# Changing a nanobody against a thiaminase-2/PQQC domain protein

The target is a bacterial thiaminase-2/PQQC domain-containing protein.

Target sequence: MDFKQVLDNKIADHNLLNHPFYQAWSAGELPIKALRAYAREYGAFISTIPKGWDTLDDAETAAEETEHIDMWADFADGLDTTVSEAQIPQVKALLETADELFSEPATALGALYAFEAQQPATAQSKLAGLKAFYQLPETVEPYFETHSHNEHEAEKLLERIGALPSESHTTVVQACEQMSTALWDALTGIHDAECA

Starting nanobody, numbered sequentially rather than by an antibody scheme: QVQLVESGGGLVQAGGSLRLSCGASGTDVSMFPFGWYRQASGKQRELVASITKDGRTNYADSVKGRFTISRDNAKNTVYLQMNSLKPEDTAVYYCKAFLIDDDDTLSYWGQGTQVTVSS

Co-folded model of the target and the binder:
Amino acid sequence: MDFKQVLDNKIADHNLLNHPFYQAWSAGELPIKALRAYAREYGAFISTIPKGWDTLDDAETAAEETEHIDMWADFADGLDTTVSEAQIPQVKALLETADELFSEPATALGALYAFEAQQPATAQSKLAGLKAFYQLPETVEPYFETHSHNEHEAEKLLERIGALPSESHTTVVQACEQMSTALWDALTGIHDAECA
Amino acid sequence: QVQLVESGGGLVQAGGSLRLSCGASGTDVSMFPFGWYRQASGKQRELVASITKDGRTNYADSVKGRFTISRDNAKNTVYLQMNSLKPEDTAVYYCKAFLIDDDDTLSYWGQGTQVTVSS
Repeated sequence: MDFKQVLDNKIADHNLLNHPFYQAWSAGELPIKALRAYAREYGAFISTIPKGWDTLDDAETAAEETEHIDMWADFADGLDTTVSEAQIPQVKALLETADELFSEPATALGALYAFEAQQPATAQSKLAGLKAFYQLPETVEPYFETHSHNEHEAEKLLERIGALPSESHTTVVQACEQMSTALWDALTGIHDAECA
Repeated sequence: QVQLVESGGGLVQAGGSLRLSCGASGTDVSMFPFGWYRQASGKQRELVASITKDGRTNYADSVKGRFTISRDNAKNTVYLQMNSLKPEDTAVYYCKAFLIDDDDTLSYWGQGTQVTVSS
């Protein structure tokens, strides 16, 4: 049984690169206010990622992701904003989903995989868009540059998932699906709020 | 009203060069960032080069070192110099002017010019 394929099929139902928000980003069709809202709102979610790795007892990765929060702060600063409490309902729902799913190892594995498996491709697309279309300080780029090459995180999660008893697999798949849906819905919320 | 007209396309042998021109009317090329896009038959349109208002350039990996975007404000024209052309560069090439501000985006497209690279 190819469990990676099961998880990837769940992610494919809400593949973030197909989301209109990221498509507009890659085409240079997002106004600055939309990027600014994304930096504020999605940054709140980025700030939860170290908790997921802490739950998995991977302190080294948790520390690395904590340092990456500073790179996201530089991205927000380059857009003349800061990360703050989420205001968009779908982003609040994403944060509640993350809080729940990152509280236990099996659900944290599935939820983190939903995010980490998509990071290299989405980060590459976002970085390319920033470089090609936006006249912003280069300090907006490091978060996306670092995560453009970060396939290792998803591989570690798959190894850990493979080591679980088979009765945990349903829980992992459900968490992956829940997080995939919540991520998609958060982008929809940001898009609807700022892209009339 | 802003209009963009591409020219300079044609048939060229592999290893050859072409220079595409994007002439602007109804605006100054200094008012916008520009991009050159290409669309090969059956494929999605892709950005190959861009230039900001202050002259910063960006290139797709597939064309780095071979293609150069430039702007001549006096001639109101944006160029794409294409060197060391390969058959996979065969496509319709489009010029795009775009503006991104706080509240809105704006874009104008040319009609395209065909580039065909024979082996």

All structures and binding effects here are computed, not measured, and may be mistaken.

## CDR3 and the target's G28–P31 loop

Round 1. How does K53R+F98I+T105S change the starting binder's affinity for the target?

Result: It probably lowers it, so the start remains the running best. Binder R53 rests against target Q135, which the lysine only grazed, and binder I98 keeps the contact with target F133. Binder S105 gains a hydrogen bond to the target's G28 backbone but lets go of its L30 and P31. Binder S50 also loses its bond to the target's A132 backbone. No single change can be blamed.

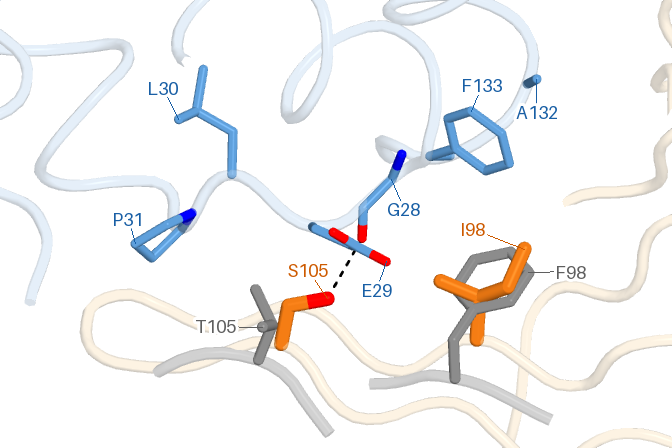
T105S and F98I near target G28–P31, A132 and F133, with old side chains gray, new ones orange and target residues blue. These views use one predicted model apiece and draw its polar contacts as dashes; the text counts only contacts that most of the models share.

Round 2. Should I expect D104Y+T105S to leave binding intact, or alter it?

Result: The prediction is a shift for the better, and this becomes the running best. Binder S105 bonds to the target's G28 backbone while keeping threonine's contacts with target E29, L30 and P31. Binder Y104, like the aspartate, only brushes target P31. Elsewhere, binder K96 gains a salt bridge to target E29, and binder D54 a backbone hydrogen bond to target Q135. T105S also appeared in round 1, so it does not guarantee a gain.

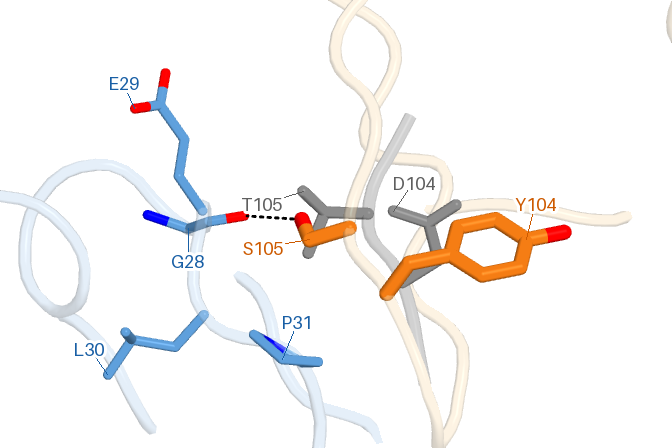
T105S and D104Y beside target G28, E29, L30 and P31.

## CDR2 and CDR3 around the target's A132–Q135

Round 3. Does S50R make this a better binder?

Result: No, it is predicted to be far worse and is dropped. In CDR2, the binder's small S50 hydrogen-bonds to the backbone of target A132. Arginine lies against target A132 and F133 without that bond, while binder L47 loses target F133 and binder N58 loses target K131. The long side chain probably crowds its neighbors out of place.

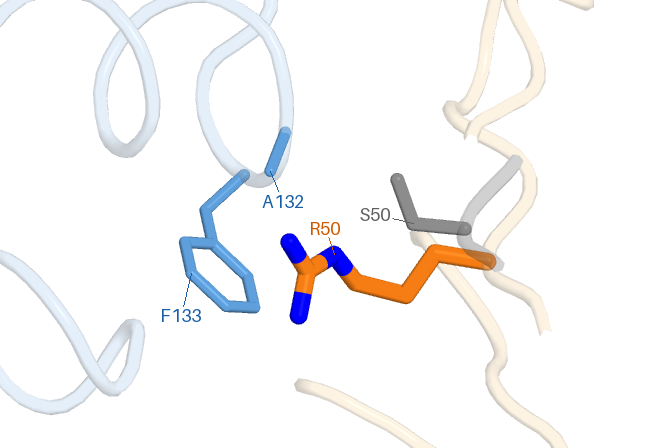
S50R beside target A132 and F133.

Round 4. Is the S50F+D102E+D103A variant expected to keep, gain or lose binding?

Result: It is likely to lose a great deal, and the running best stands. Binder E102 preserves aspartate's backbone bond with target K33 and salt bridge with target R36, and binder position 103 stays peripheral. Binder F50, like arginine, gives up the bond to target A132, and binder L47 again loses target F133. Bulk at 50 is the leading suspect, though it is not isolated here.

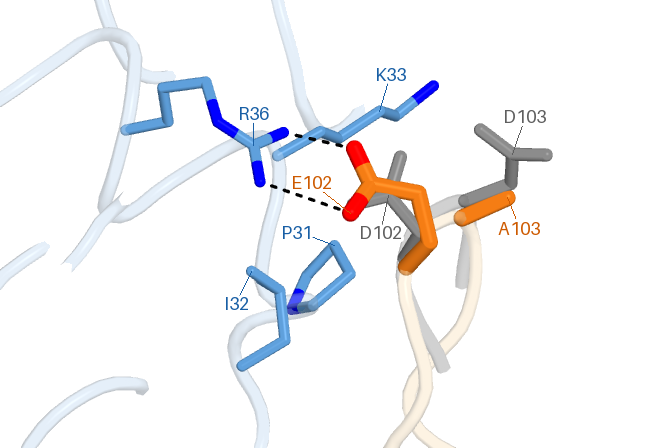
D102E and D103A near target P31, I32, K33 and R36.

Round 5. If K53L were made, would binding suffer?

Result: Yes, predicted binding suffers badly, so the lysine stays. Either side chain at this CDR2 position only skims target Q135, which explains little. The losses lie elsewhere: the salt bridges from binder R56 to target E141 and binder K96 to target E29, and binder N58's bond to the target's K131 backbone. The effect may be indirect.

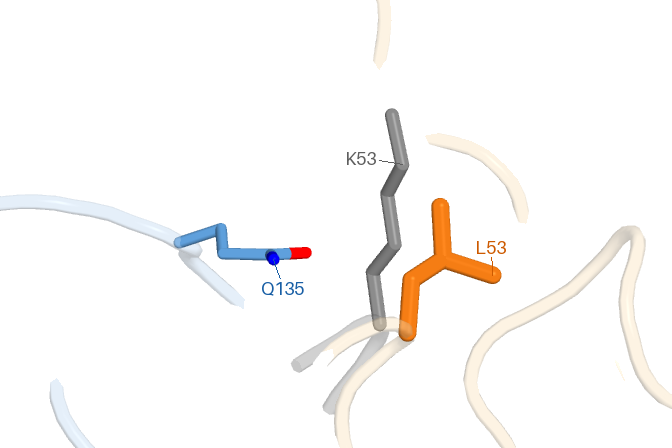
K53L near target Q135.

Round 6. Would S105I+S107M make the binder better?

Result: Probably not; it looks much worse and is discarded. Binder S105 had bonded to the target's G28 backbone and nestled against its E29–P31, with binder S107 at the fringe of target E29. Two larger hydrophobic residues may fit this polar spot poorly, but the model cannot place the variant reliably.

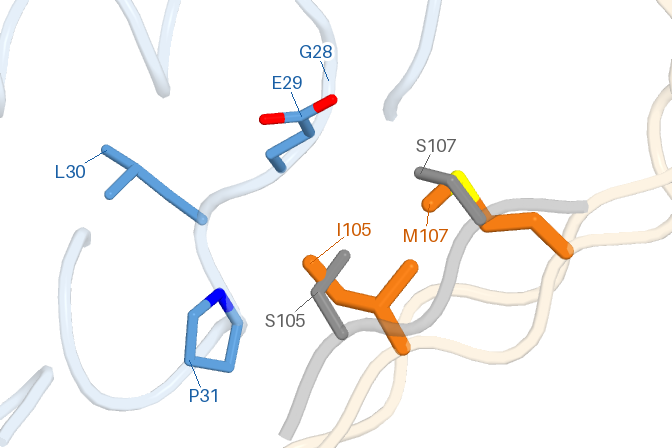
S105I and S107M near target G28, E29, L30 and P31.

Round 7. How does K53S+F98I+Y104P change affinity for the target?

Result: It probably lowers it sharply, and nothing is kept. Binder F98 had touched target G28 and F133, while the other two positions made only glancing contacts. The variant has no dependable modelled pose. Proline could distort CDR3, though changes at 53 and 98 also featured in earlier setbacks.

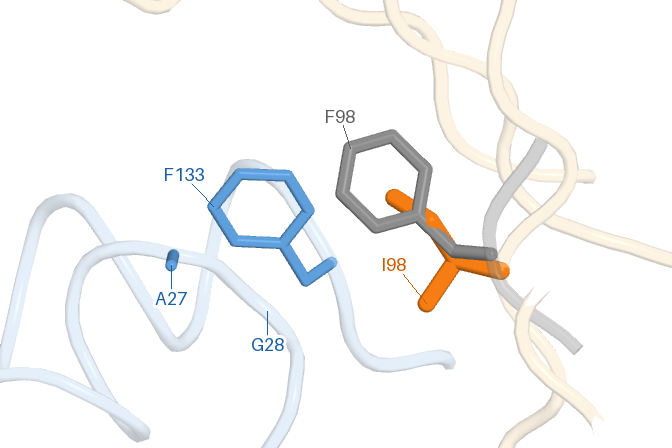
F98I near target A27, G28 and F133.

Round 8. Should I expect I100L+D101E+D103G to leave binding intact, or alter it?

Result: Expect it to be much worse; the running best holds. Binder I100 had filled a hydrophobic patch of target I32, F133 and Y134, and binder D101 had paired backbones with target I32. Reshaping that contact while adding a flexible glycine may unsettle the loop, but the predicted placement is too uncertain to tell.

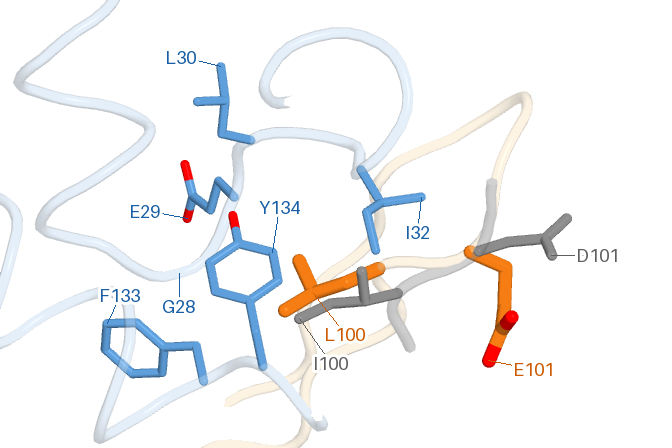
I100L and D101E near target G28–L30, I32, F133 and Y134.

Round 9. Does F32Y+F98L+D101T make this a better binder?

Result: Yes, by prediction, and all three are carried forward. Binder Y32, in CDR1, has no lasting target contact, just as before. Binder L98 retains target G28 and F133, so no aromatic ring seems necessary there, and binder T101 keeps the backbone bond with target I32. Binder P33 now meets target F133, and binder S107 hydrogen-bonds to target E29. The credit cannot be divided.

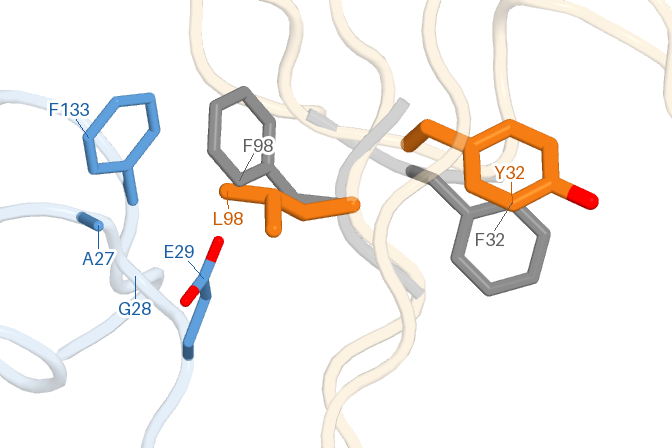
F98L and F32Y, with target A27, G28, E29 and F133.

Round 10. Is I51S+T101I expected to keep, gain or lose binding?

Result: It is likely to lose binding and is set aside. Binder position 51 still hardly reaches target A132, and binder I101 keeps the backbone bond with target I32. The contacts offer no explanation, though serine at 51 might weaken the nanobody's own packing.

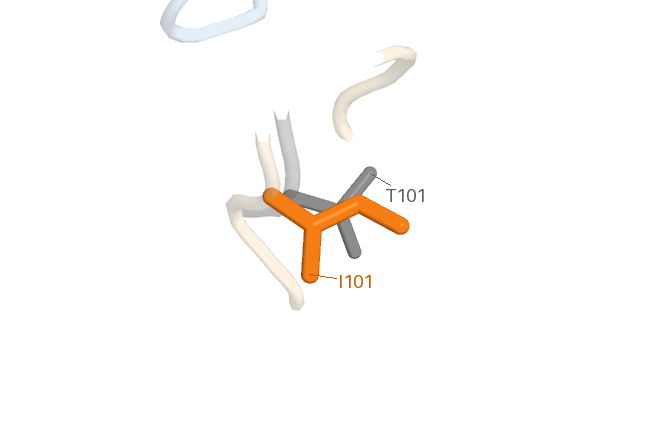
T101I, with no target residue near enough to draw.

Round 11. If T52Q+D54A+I100P were made, would binding suffer?

Result: Yes, heavily in the model, so none is kept. Binder Q52 adds hydrogen bonds to the target backbone at L130, K131 and Y134, where threonine had little contact. However, binder A54 gives up aspartate's bonds to target Q135, and binder P100 holds only target Y134, losing target I32 and F133. These losses plausibly outweigh the new bonds.

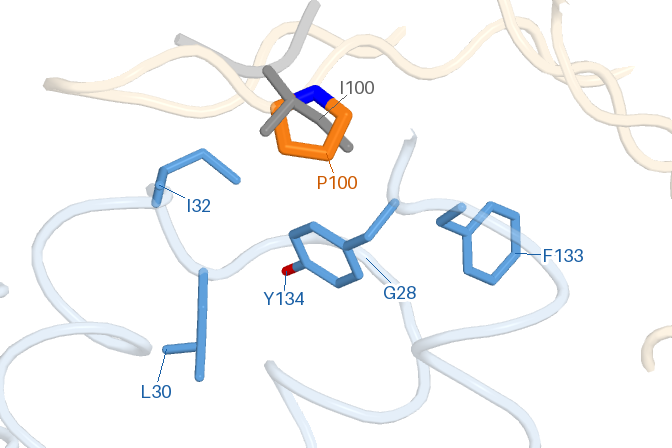
I100P near target G28, L30, I32, F133 and Y134.

Round 12. Would T52L make the binder better?

Result: Probably yes, and it becomes the running best. Binder T52 only grazed target K131, A132 and Q135, whereas leucine settles against the target's F133 and Y134. Covering these aromatic residues with a hydrophobic side chain is a likely source of the gain. Nearby, binder K53's backbone now bonds to target Q135, and binder R56 to the target's L136 backbone.

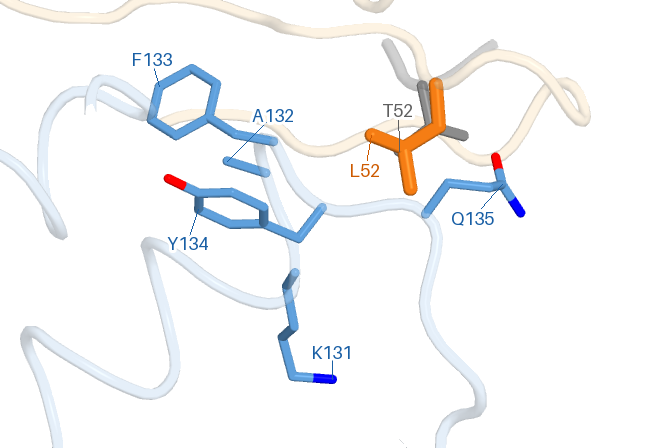
T52L beside target K131, A132, F133, Y134 and Q135.

Round 13. How does S50T+R56Y+Y104P change affinity for the target?

Result: It probably lowers it greatly, leaving the running best in place. The changes replace two binder residues bonded to the target's backbone, S50 at A132 and R56 at L136, and again put proline into CDR3. With no trustworthy pose, it is unclear whether threonine alone is too bulky at 50.

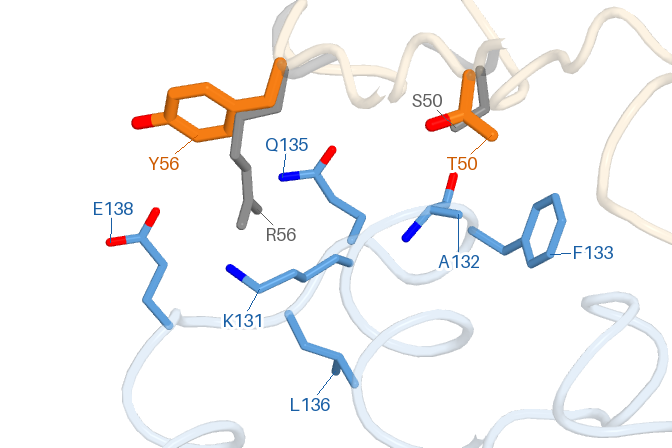
R56Y and S50T laid onto the earlier design's pose, near target K131–F133, Q135, L136 and E138.

## The target's charged residues and the interface rim

Round 14. Should I expect K96D to leave binding intact, or alter it?

Result: The model makes it far worse, so K96 stays. This lysine in the binder's CDR3 bonds to the target's A27 backbone and forms a salt bridge with target E29. Aspartate is shorter and carries the same charge as that glutamate, so repulsion is a reasonable inference, although no convincing complex emerges.

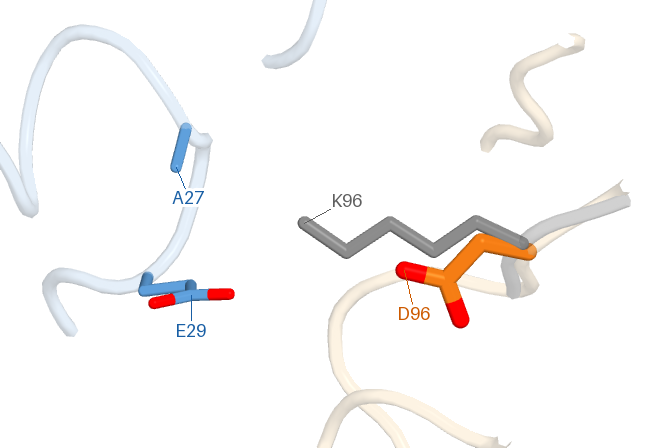
K96D laid onto the earlier design's pose, beside target A27 and E29.

Round 15. Does K53T+I100V+D102I make this a better binder?

Result: No, it is predicted to be worse and is not adopted. Binder T53 adds a hydrogen bond to target Q135, but the shorter binder V100 no longer reaches target F133. Binder I102 keeps the backbone bond with target K33 yet has no charge to pair with target R36. The bridge from binder K96 to target E29 also disappears. Any of these losses could matter.

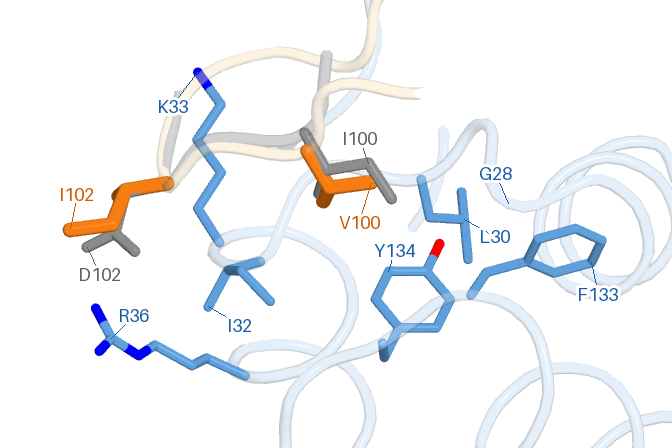
I100V and D102I near target I32, K33, R36, F133 and Y134.

Round 16. Is N58S+S107N expected to keep, gain or lose binding?

Result: It is likely to keep about the same binding, so the running best is unchanged. Binder S58 touches target A132 as asparagine did. Binder N107 loses serine's hydrogen bond to target E29, suggesting that this bond is dispensable, unless the two changes offset each other.

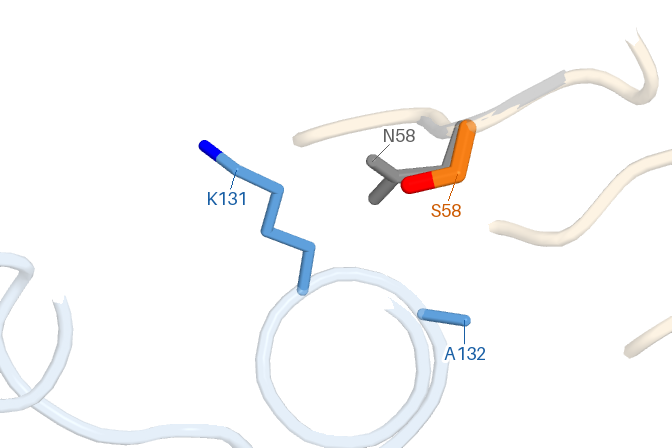
N58S beside target K131 and A132.

Round 17. If D54E+T101V were made, would binding suffer?

Result: Yes, it is expected to, and both are dropped. Binder E54 keeps its backbone bond to target Q135 but loses the side-chain bond, perhaps because it is too long. Binder R56 trades its bond to target L136 for salt bridges with target E138 and E141. Binder V101 still pairs backbones with target I32, although it lacks threonine's hydroxyl.

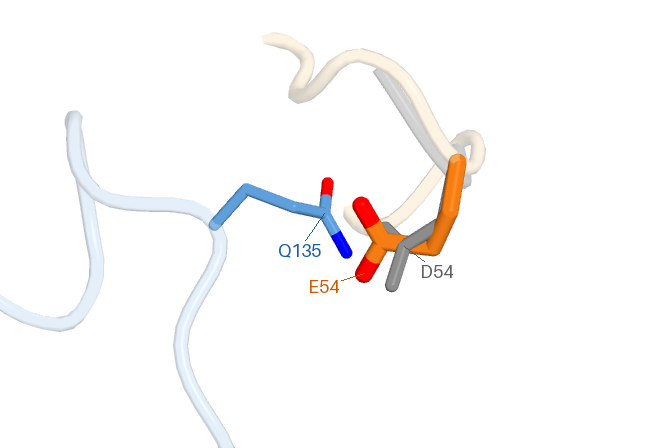
D54E beside target Q135.

Round 18. Would P33L+T101F make the binder better?

Result: Probably not; it looks worse and is not kept. Binder L33, in CDR1, presses on target F133, which proline only brushed, and binder F101 retains the backbone bond with target I32. However, binder L52 loses target Y134, and binder S105 loses target G28 and L30. The added bulk may shift both neighboring loops.

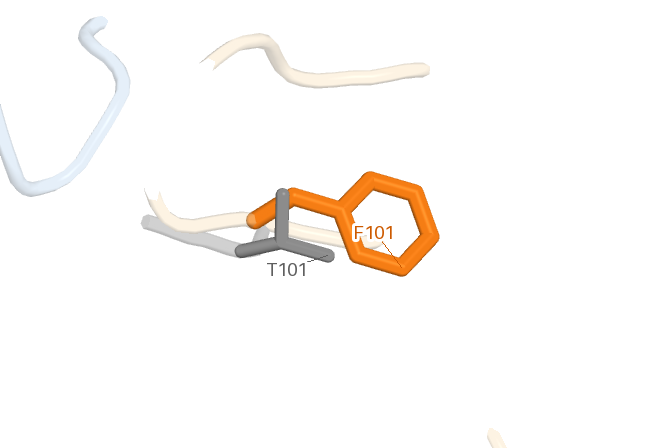
T101F, with no target residue within drawing range.

## What this target wants from a binder

The best design overall comes from round 12. It carries F32Y+T52L+F98L+D101T+D104Y+T105S and is predicted to bind far better than the start, with a confidently modelled interface.

Final sequence: QVQLVESGGGLVQAGGSLRLSCGASGTDVSMYPFGWYRQASGKQRELVASILKDGRTNYADSVKGRFTISRDNAKNTVYLQMNSLKPEDTAVYYCKALLITDDYSLSYWGQGTQVTVSS

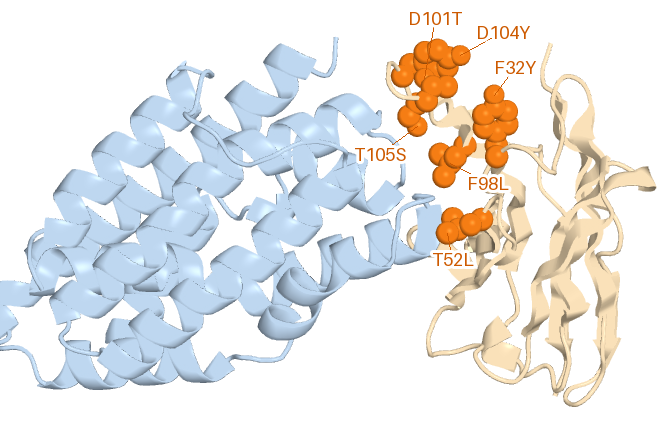
The final complex, with the target pale blue, the binder pale orange and side chains that differ from the start as orange spheres.

The predictions favor aliphatic side chains around the target's F133, Y134 and I32, supplied by binder L47, L52, L98 and I100. Leucine at 52 is the one gain isolated by a single change. Every variant replacing I100 fares worse, though always alongside other changes.

Around that patch, they favor small polar residues: binder S50 at the target's A132 backbone, binder S105 at its G28 backbone and binder D54 at its Q135. They also favor complementary charges, with binder K96 facing target E29 and an acidic residue at binder 102 facing target R36. Binder positions 101 and 102 should keep their backbone pairing with target I32 and K33, while binder 58 and 107 appear more tolerant.

The predictions argue most directly against bulk at binder position 50, a negative charge at 96 and leucine in place of K53. Evidence from combined changes also discourages proline at 100 or 104, isoleucine at 98, and hydrophobic replacements for T101 or S105.